A phenylalanine on one strand of the bacterial chaperone DnaJ marked the site of this work, with two glutamates and a short stretch of aromatic and proline residues nearby. The binder was a helical miniprotein of 79 residues.

Target sequence: MNQPQIQYAYPVDWPIGRKKEGGRKQALWKSGGSRLNWDQAVGRLREQVNAITRPGQQWRATELTLSTNFELRADGRPRRDRGRPIDQAVAFFFELDGTPHALACDRFDRIEDNIAAIAAHIEALRGQERWGVADIKQAFAGHAALPAPEQWWQVLGVSPNATPDEIDRAYRAKAKDAHPDRASGSHDAMARLNRAYEEGKRR

Starting binder: NRERVRRLKNKIERLLAQSAVLKREGNPFARAYYVFALAVYRELKEVVAGDGRYDGVIDDLKRQFRAVGFPAHHAQLDA

Backbone model:
């Protein structure tokens, strides 16, 4: 079986139940005295996820998908030549023995550091298995993929990189239909829209 | 190549069917399966490169990808 390759998705699909932190911290991840670049961060992730093995199965983790807010090129690779996304959250999806799992990070202000944090998390979980504390499948059980809460840009129907003006226009258009007085509206629909608007403007 | 094309096509269709189900349920893995289907689709396009007999297969798969509907990824269909 060939080594699984990381595929890329856009926009980020944030796992349900994981609290967003908003990218406010600087990480200490370094290579050669410099902050990590993209290739170094993804390389760390690839190394850790591909090190999940067992007797008779070299590649236990499959369907490797890195979800980011970089738009994609036609070849499926992240378009990194148009500046950095406002929201530098990442989510990493994979199957482990046929069971889907997701890890996510938005703690740090650079996407590379959020990727490295996920790699470090995998390393720690692998360490638990080496020491006999837990089977790695059980260690990942709390990271099973769940239906995502709708992201603010999905609720508004805009790009995750939408400008404030685009966010305002989308909000106003959808607010007409979400109002509780409308047949299609409800109190919950309006509340959902307001939360998405506030989150999008805070970017 | 005919048997390999058939296997790749069937794999793409299974992944897209699963993506569609998960998308209706709001499951974030919907996009992951869609993206993996695109990886298989790129392999299939390499296998059939220069062979017009498979244009109908490719066109049918493009329709299936678009029916599931992750527009941010649709440029990859024509690459």
């Amino acid at each position: 079986m060939n080594q699984p390759q990381i595929q890329y998705a856009y926009p980020v699909d944030w796992p349900i139940g994981r609290k967003k932190e908003g990218g406010r911290k600087q990480a200490l991840w370094k290579s050669g005295g410099s902050r990590l670049n993209w290739d170094q961060a993804v390389g760390r992730l690839r190394e850790q996820v591909n090190a999940i093995t067992r007797p008779g199965q070299q590649w236990r983790a499959t369907e490797l998908t890195l979800s980011t807010n970089f738009e994609l090129r036609a070849d499926g690779r992240p378009r990194r030549d148009r500046g950095r996304p406002i929201d530098q959250a990442v989510a990493f999806f994979f199957e482990l023995d046929g069971t889907p799992h997701a890890l996510a990070c938005d703690r740090f202000d650079r996407i590379e550091d959020n990727i490295a944090a996920i790699a470090a998390h995998i390393e720690a979980l692998r360490g638990q298995e080496r020491w006999g504390v837990a089977d790695i499948k059980q260690a990942f059980a709390g990271h099973a993929a769940l239906p995502a809460p709708e992201q603010w840009w999905q609720v508004l129907g805009v790009s995750p990189n939408a400008t404030p003006d685009e966010i305002d226009r989308a909000y106003r258009a959808k607010a007409k239909d979400a109002h509780p007085d409308r047949a299609s509206g409800s109190h919950d629909a309006m509340a959902r829209l307001n939360r998405a608007y506030e989150e999008g403007k805070r970017r | 190549n005919r048997e390999r094309v058939r296997r790749l096509k069937n794999k793409i269709e299974r992944l897209l069917a699963q993506s569609a189900v998960l998308k209706r349920e709001g499951n974030p893995f919907a996009r992951a399966y869609y993206v993996f289907a695109l990886a298989v689709y790129r392999e299939l396009k390499e296998v059939v490169a220069g062979d017009g007999r498979y244009d109908g297969v490719i066109d049918d798969l493009k329709r299936q990808f678009r029916a599931v509907g992750f527009p941010a990824h649709h440029a990859q269909l024509d690459a």

Nothing was measured in a laboratory: every structure and every outcome was computed.

At the start, the binder's helix 2 lay across the target's strands, touching that phenylalanine, F93, and the glutamates E63 and E95. The binder's helix 4 met the target's loops at Y10 and from L72 to G76.

## Trial 1: Y33H

It seemed that Y33H, placed in the starting design, was inconsequential for predicted binding. On binder helix 2, Y33 had leaned against the target's E95 and hydrogen-bonded to it, whereas the shorter histidine only grazed E95 and E63. That bond was apparently dispensable. The starting design remained the best so far.

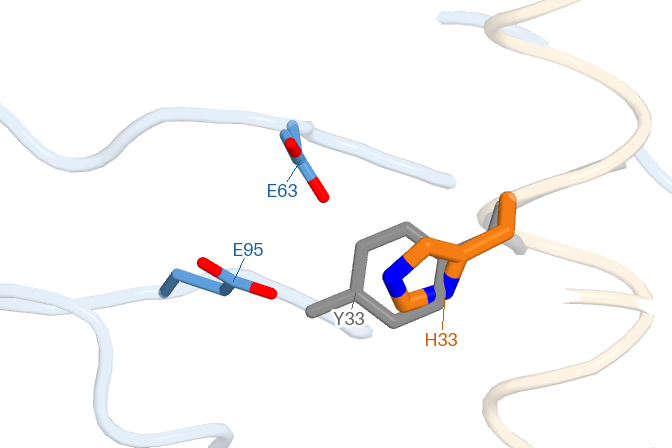
Y33H beside the target's E63 and E95, with the old side chain gray, the new one orange and target residues blue. Only one of the repeated predictions is pictured each time, with dashes for its possible hydrogen bonds; the discussion ignores those that don't recur across predictions.

## Trial 2: N27L+P28V+V35S

N27L+P28V+V35S was expected to weaken the complex greatly, and was dropped. The binder's loop residue N27 had only brushed the target, but P28 had rested on the target's F93 and L146 through A148, and V35, in helix 2, on Q7, Y8 and A9. The variant could not be placed reliably. Losing proline's rigidity or valine's nonpolar surface may have contributed.

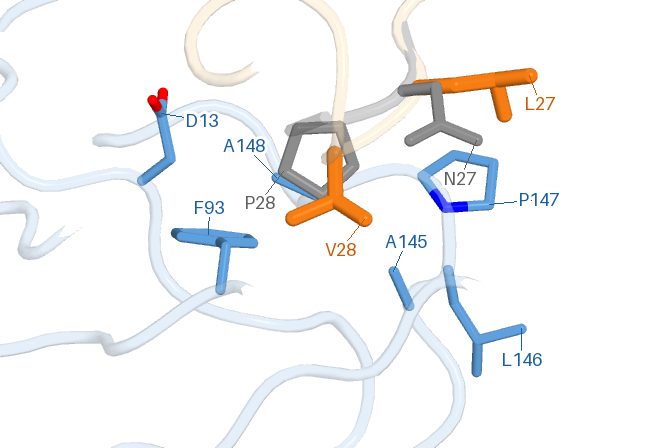
P28V and N27L, shown with the target's D13, F93 and A145 through A148.

## Trial 3: A20R+V21A+F36R

Predicted binding strength for A20R+V21A+F36R was higher than for the starting design, and all three swaps were carried forward. Binder positions 20 and 21, in helix 1, made no lasting target contact before or after. In helix 2, F36 had pressed a nonpolar ring against the target's acidic E63, and arginine kept that contact while adding a salt bridge. Charge pairing was the likeliest explanation, though F36R was never tried alone.

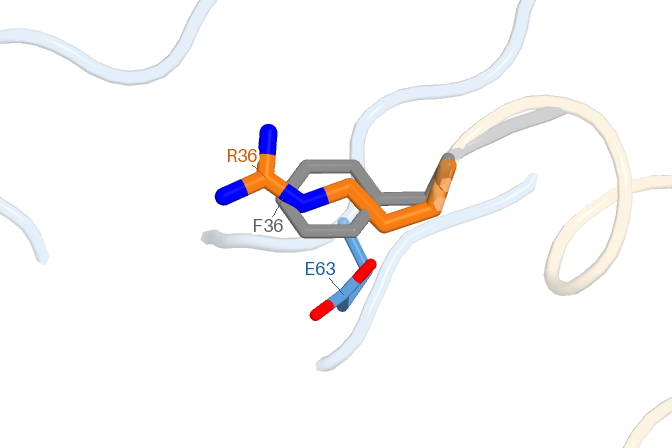
F36R beside the target's E63.

## Trial 4: Q76M

In the best design so far, Q76M appeared favorable to predicted binding, and it was kept. Both side chains, on binder helix 4, lay against the target's A74 and G76, a small-residue patch that may suit methionine better than a polar amide. Elsewhere, the binder's R36 gained a salt bridge to E95, A32 met F93 and V35 regained Y8, while Y33 lost its bond to E95. The contacts did not single out a cause.

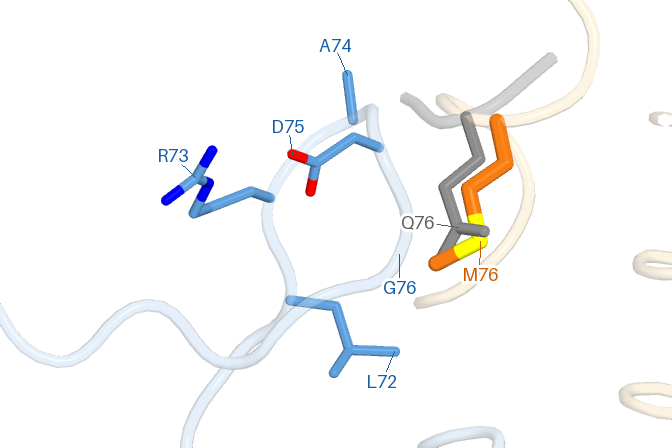
Q76M against the target's loop from L72 to G76.

## Trial 5: A32T+R42Q+A75V

A32T+R42Q+A75V was expected to weaken the complex severely, and was discarded. In binder helix 2, threonine at 32 kept the target's T65 but exchanged F93 for E63, and R42Q gave up a faint touch on the target's D75. The binder's V75, in helix 4, sat more firmly on the target's A74. The whole binder shifted, taking its F29 off the target's H101 and A102 and toward F94 and E95. No single swap could be blamed.

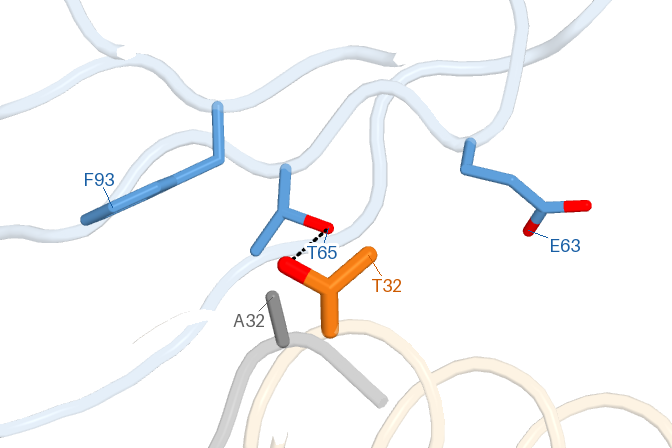
A32T with the target's E63, T65 and F93.

## Trial 6: E25M+A32M+R36Y

Modelled binding for E25M+A32M+R36Y was far weaker than for the best design so far, so none of the swaps was retained. Binder position 25 stayed clear of the target. M32 kept the target's T65 and F93 and reached F94, while Y36 still touched E63 but surrendered the salt bridges to E63 and E95. Removing the positive charge from this acidic patch plausibly outweighed any extra packing.

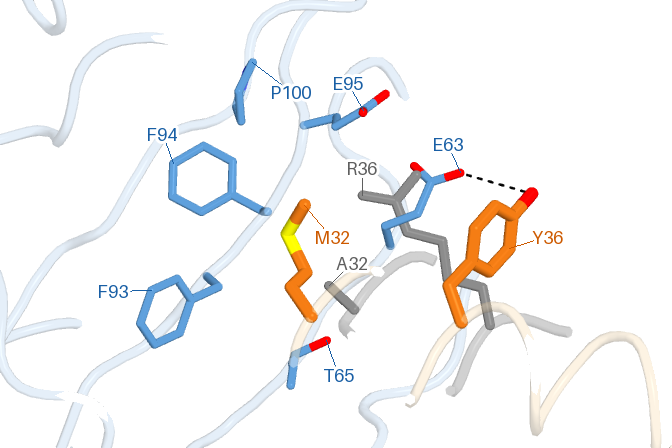
A32M and R36Y with the target's E63, T65, F93, F94, E95 and P100.

## Trial 7: K45R

K45R seemed to make no real difference to predicted binding, and was not adopted. Neither side chain at this position in binder helix 2 held a contact with the target, and the charge was conserved. New contacts from the binder's P28 to the target's D13, and from V35 to T65, brought no evident benefit.

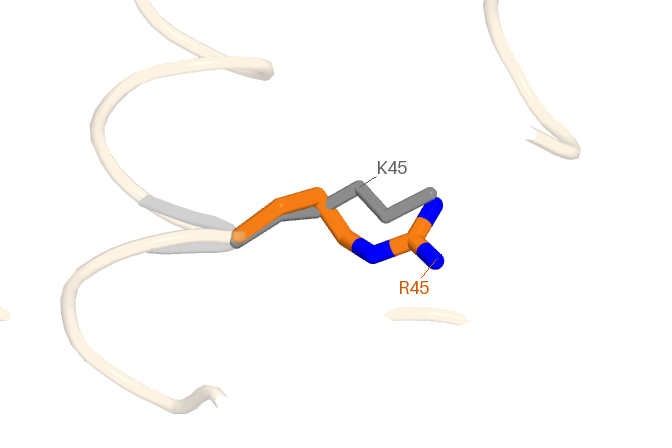
K45R, with no target residue close enough to be drawn.

## Trial 8: G26S+F29T+V35E

G26S+F29T+V35E was predicted to leave the complex much weaker, and was set aside. The binder's loop residue G26 had no stable target contact by then, but F29, in helix 2, had nestled among the target's F93, P100, H101, A102 and A145. The variant had no dependable placement. Threonine could hardly replace that ring, and glutamate at 35 would bring a charge where valine had covered the target's Q7 through A9.

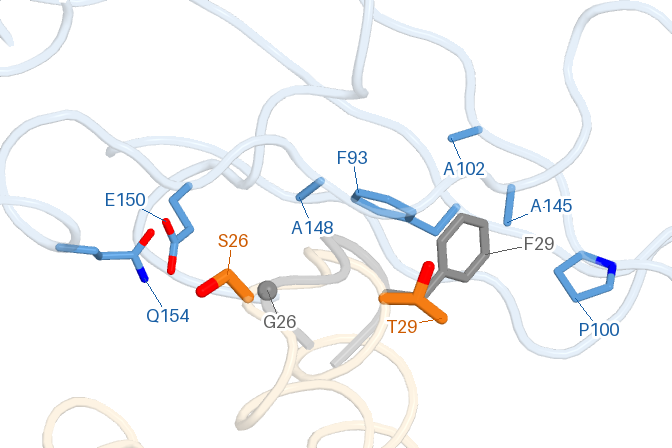
F29T and G26S, shown with target residues including F93, P100, A102, A145 and A148.

## Trial 9: F29N

Computed binding strength for F29N fell far below that of the best design so far, and phenylalanine stayed. This swap alone left the binder without a credible position on the target. A small polar amide presumably could not fill the largely nonpolar space around the target's F93, P100 and A102, which marked the binder's F29 as an anchor.

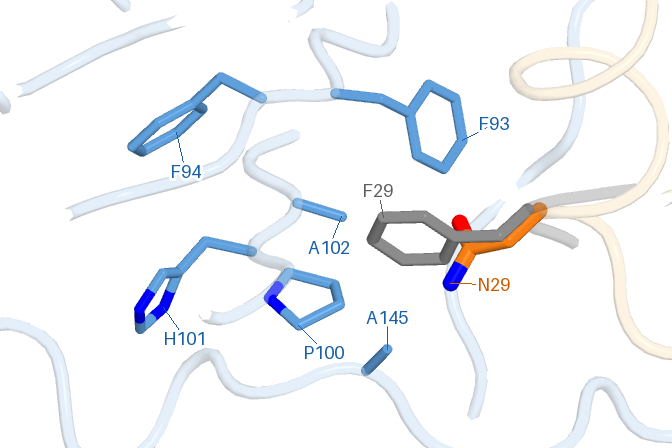
F29N with the target's F93, F94, P100, H101, A102 and A145.

## Trial 10: R31V+R36Y+A75I

R31V+R36Y+A75I appeared unfavorable to predicted binding, and was not kept. On binder helix 2, R31 had run along the target's A9 to P11, hydrogen-bonding to the backbone of Y10 and P11 and pairing with D13. Valine touched only A9 and F93. The binder's Y36 traded its salt bridges for bonds to the target's backbone at Q5 and L64, and I75 settled on the target's A74. The binder moved, and F29 again left H101 and A102. The new contacts seemingly did not repay the loss of both arginines.

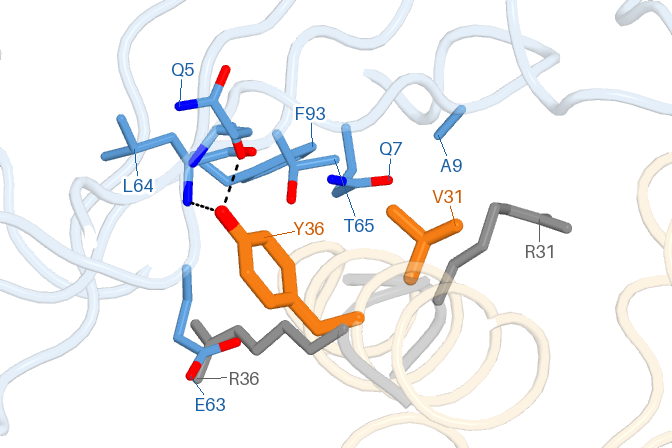
R36Y and R31V with the target's Q5, Q7, A9, E63, L64, T65 and F93.

## Trial 11: V35A+R36W+A39V

V35A+R36W+A39V was expected to weaken the complex sharply, and was dropped. No trustworthy arrangement emerged for the variant. Along binder helix 2, the swaps shrank the side chain covering the target's Q7 through A9, removed the charge facing E63 and E95, and enlarged an alanine that had touched Q7. Any of these could have mattered.

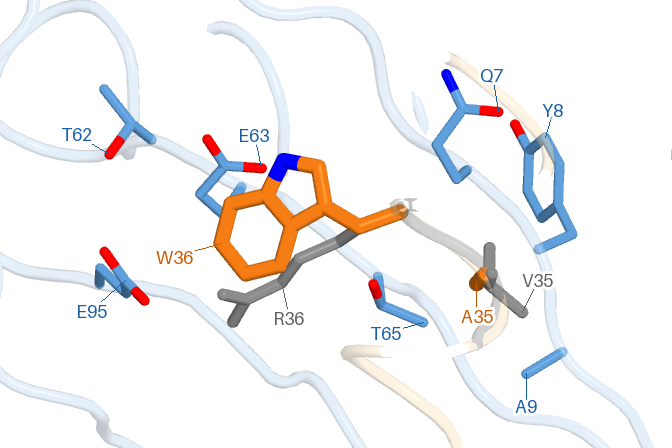
R36W and V35A with target residues including Q7, Y8, A9, E63, T65 and E95.

## Trial 12: P28L+F29D+V35S

Predicted binding for P28L+F29D+V35S was far below that of the best design so far, which stood. The binder's P28 had been resting on the target's I16 and F93, but the variant's contacts could not be established. Aspartate at 29 probably suited the nonpolar site no better than asparagine had, although the loss of P28 and V35 may have added to the damage.

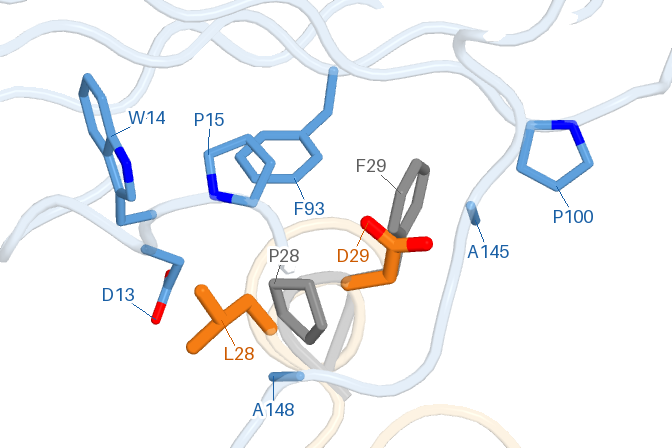
F29D and P28L with target residues including D13, W14, P15, F93 and P100.

## Trial 13: R36E+A72M+A75I

R36E+A72M+A75I seemed strongly unfavorable to modelled binding, and was discarded. The variant found no convincing fit. Glutamate at binder position 36 would face the target's E63 and E95, so repulsion was a reasonable suspect. Crowding was also possible, since the binder's small A72 and A75 had lain against the target's Y10 and just beside A74, respectively.

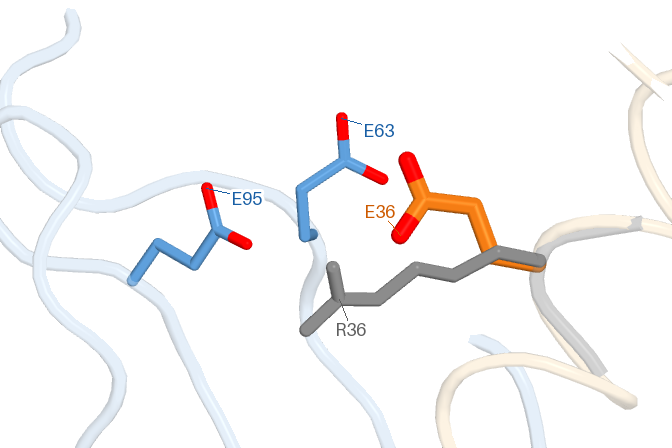
R36E with the target's E63 and E95.

## Trial 14: N27M

N27M was expected to weaken the complex considerably, and asparagine stayed. In the binder's loop, N27 had only skimmed the target's L146 through A148, whereas methionine made firm contact with L146. However, the binder's F29 lost the target's P100 and H101 and met D13, and R31 stopped lying against Y10. Asparagine may have shaped the entry to helix 2 and so positioned F29, a role the larger nonpolar residue could not fill.

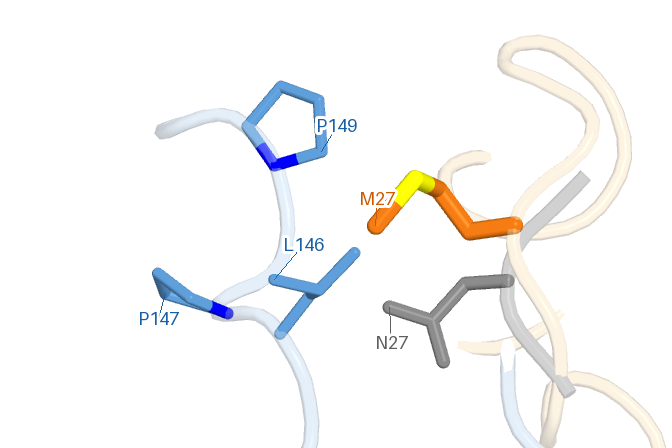
N27M beside the target's L146, P147 and P149.

## Trial 15: A32W

Predicted binding strength for A32W was higher than for the best design so far, and the swap was carried forward. The binder's alanine had reached only the target's T65 and F93. Tryptophan kept both, extended to E63, F94, E95 and P100, and hydrogen-bonded to the E63 backbone. Its broad ring and NH donor apparently suited this partly polar surface. Nearby, the binder's V35 exchanged Y8 for T65, and A39 left Q7.

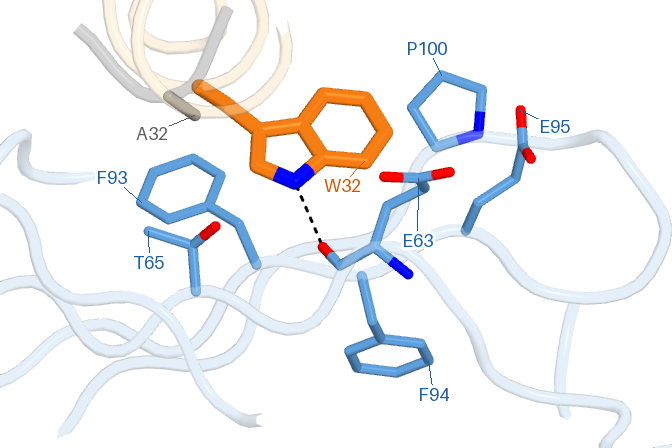
A32W with the target's E63, T65, F93, F94, E95 and P100.

## Trial 16: W32F+V35Y+H73V

W32F+V35Y+H73V appeared highly unfavorable to predicted binding, and was not kept. The variant could not be positioned with any certainty. Phenylalanine lacked the donor for the target's E63 backbone, and tyrosine may have been too large for valine's place among Q7, A9 and T65. On binder helix 4, H73 had touched the target's A9 and L72 and bonded to the Y10 backbone, which a valine side chain cannot do. These effects could not be separated.

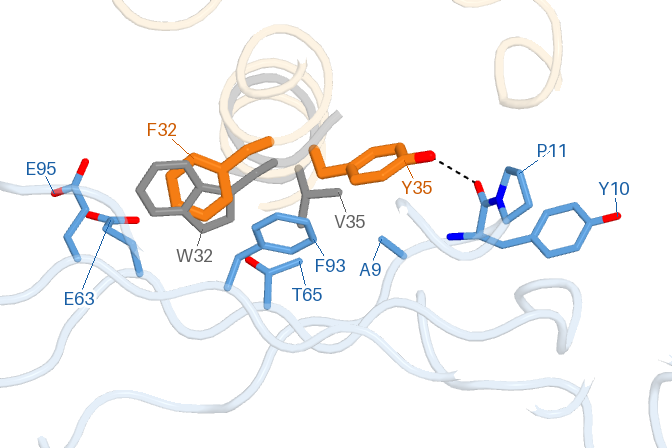
W32F and V35Y with the target's A9, Y10, P11, E63, T65, F93 and E95.

## The resulting design

The best design overall came from trial 15 and carried A20R+V21A+A32W+F36R+Q76M. It was predicted to bind far better than the starting design, with a confidently modelled interface.

Final binder: NRERVRRLKNKIERLLAQSRALKREGNPFARWYYVRALAVYRELKEVVAGDGRYDGVIDDLKRQFRAVGFPAHHAMLDA

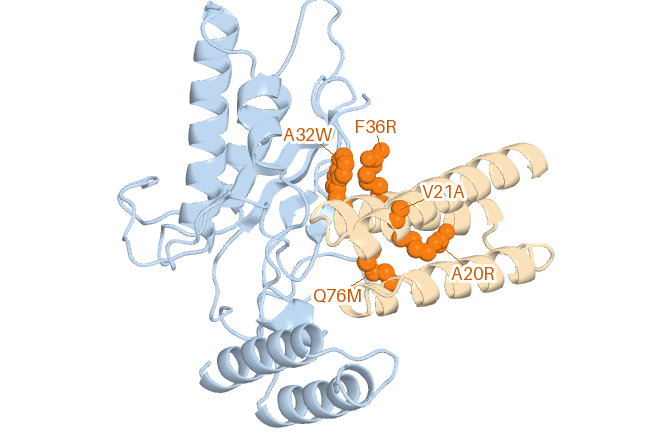
The final complex, with the target pale blue, the binder pale orange and side chains that differ from the start as orange spheres.

## What this target wants

The predictions favored two aromatic side chains on binder helix 2: F29 against the target's F93 and P100 through A102, and W32 spanning T65 and F93 while bonding to the E63 backbone. They also favored methionine at binder position 76, against the target's G76, and asparagine at 27 despite its scant contact. Each of these choices was tested by a single swap.

With support only from combined swaps, the predictions favored binder arginines at 31 and 36, paired with the target's D13 and E63, and a compact nonpolar valine at 35. They likewise favored retaining the binder's P28 beside the target's D13, P15 and I16, and the binder's H73 at the Y10 backbone. Binder positions 33 and 45 tolerated the swaps tried.

The changes to avoid, by these predictions, were small polar or acidic residues at binder position 29, methionine at 27 and, less certainly, loss or reversal of the charge at 36. A new local contact was not enough in variants where F29 slipped from its place.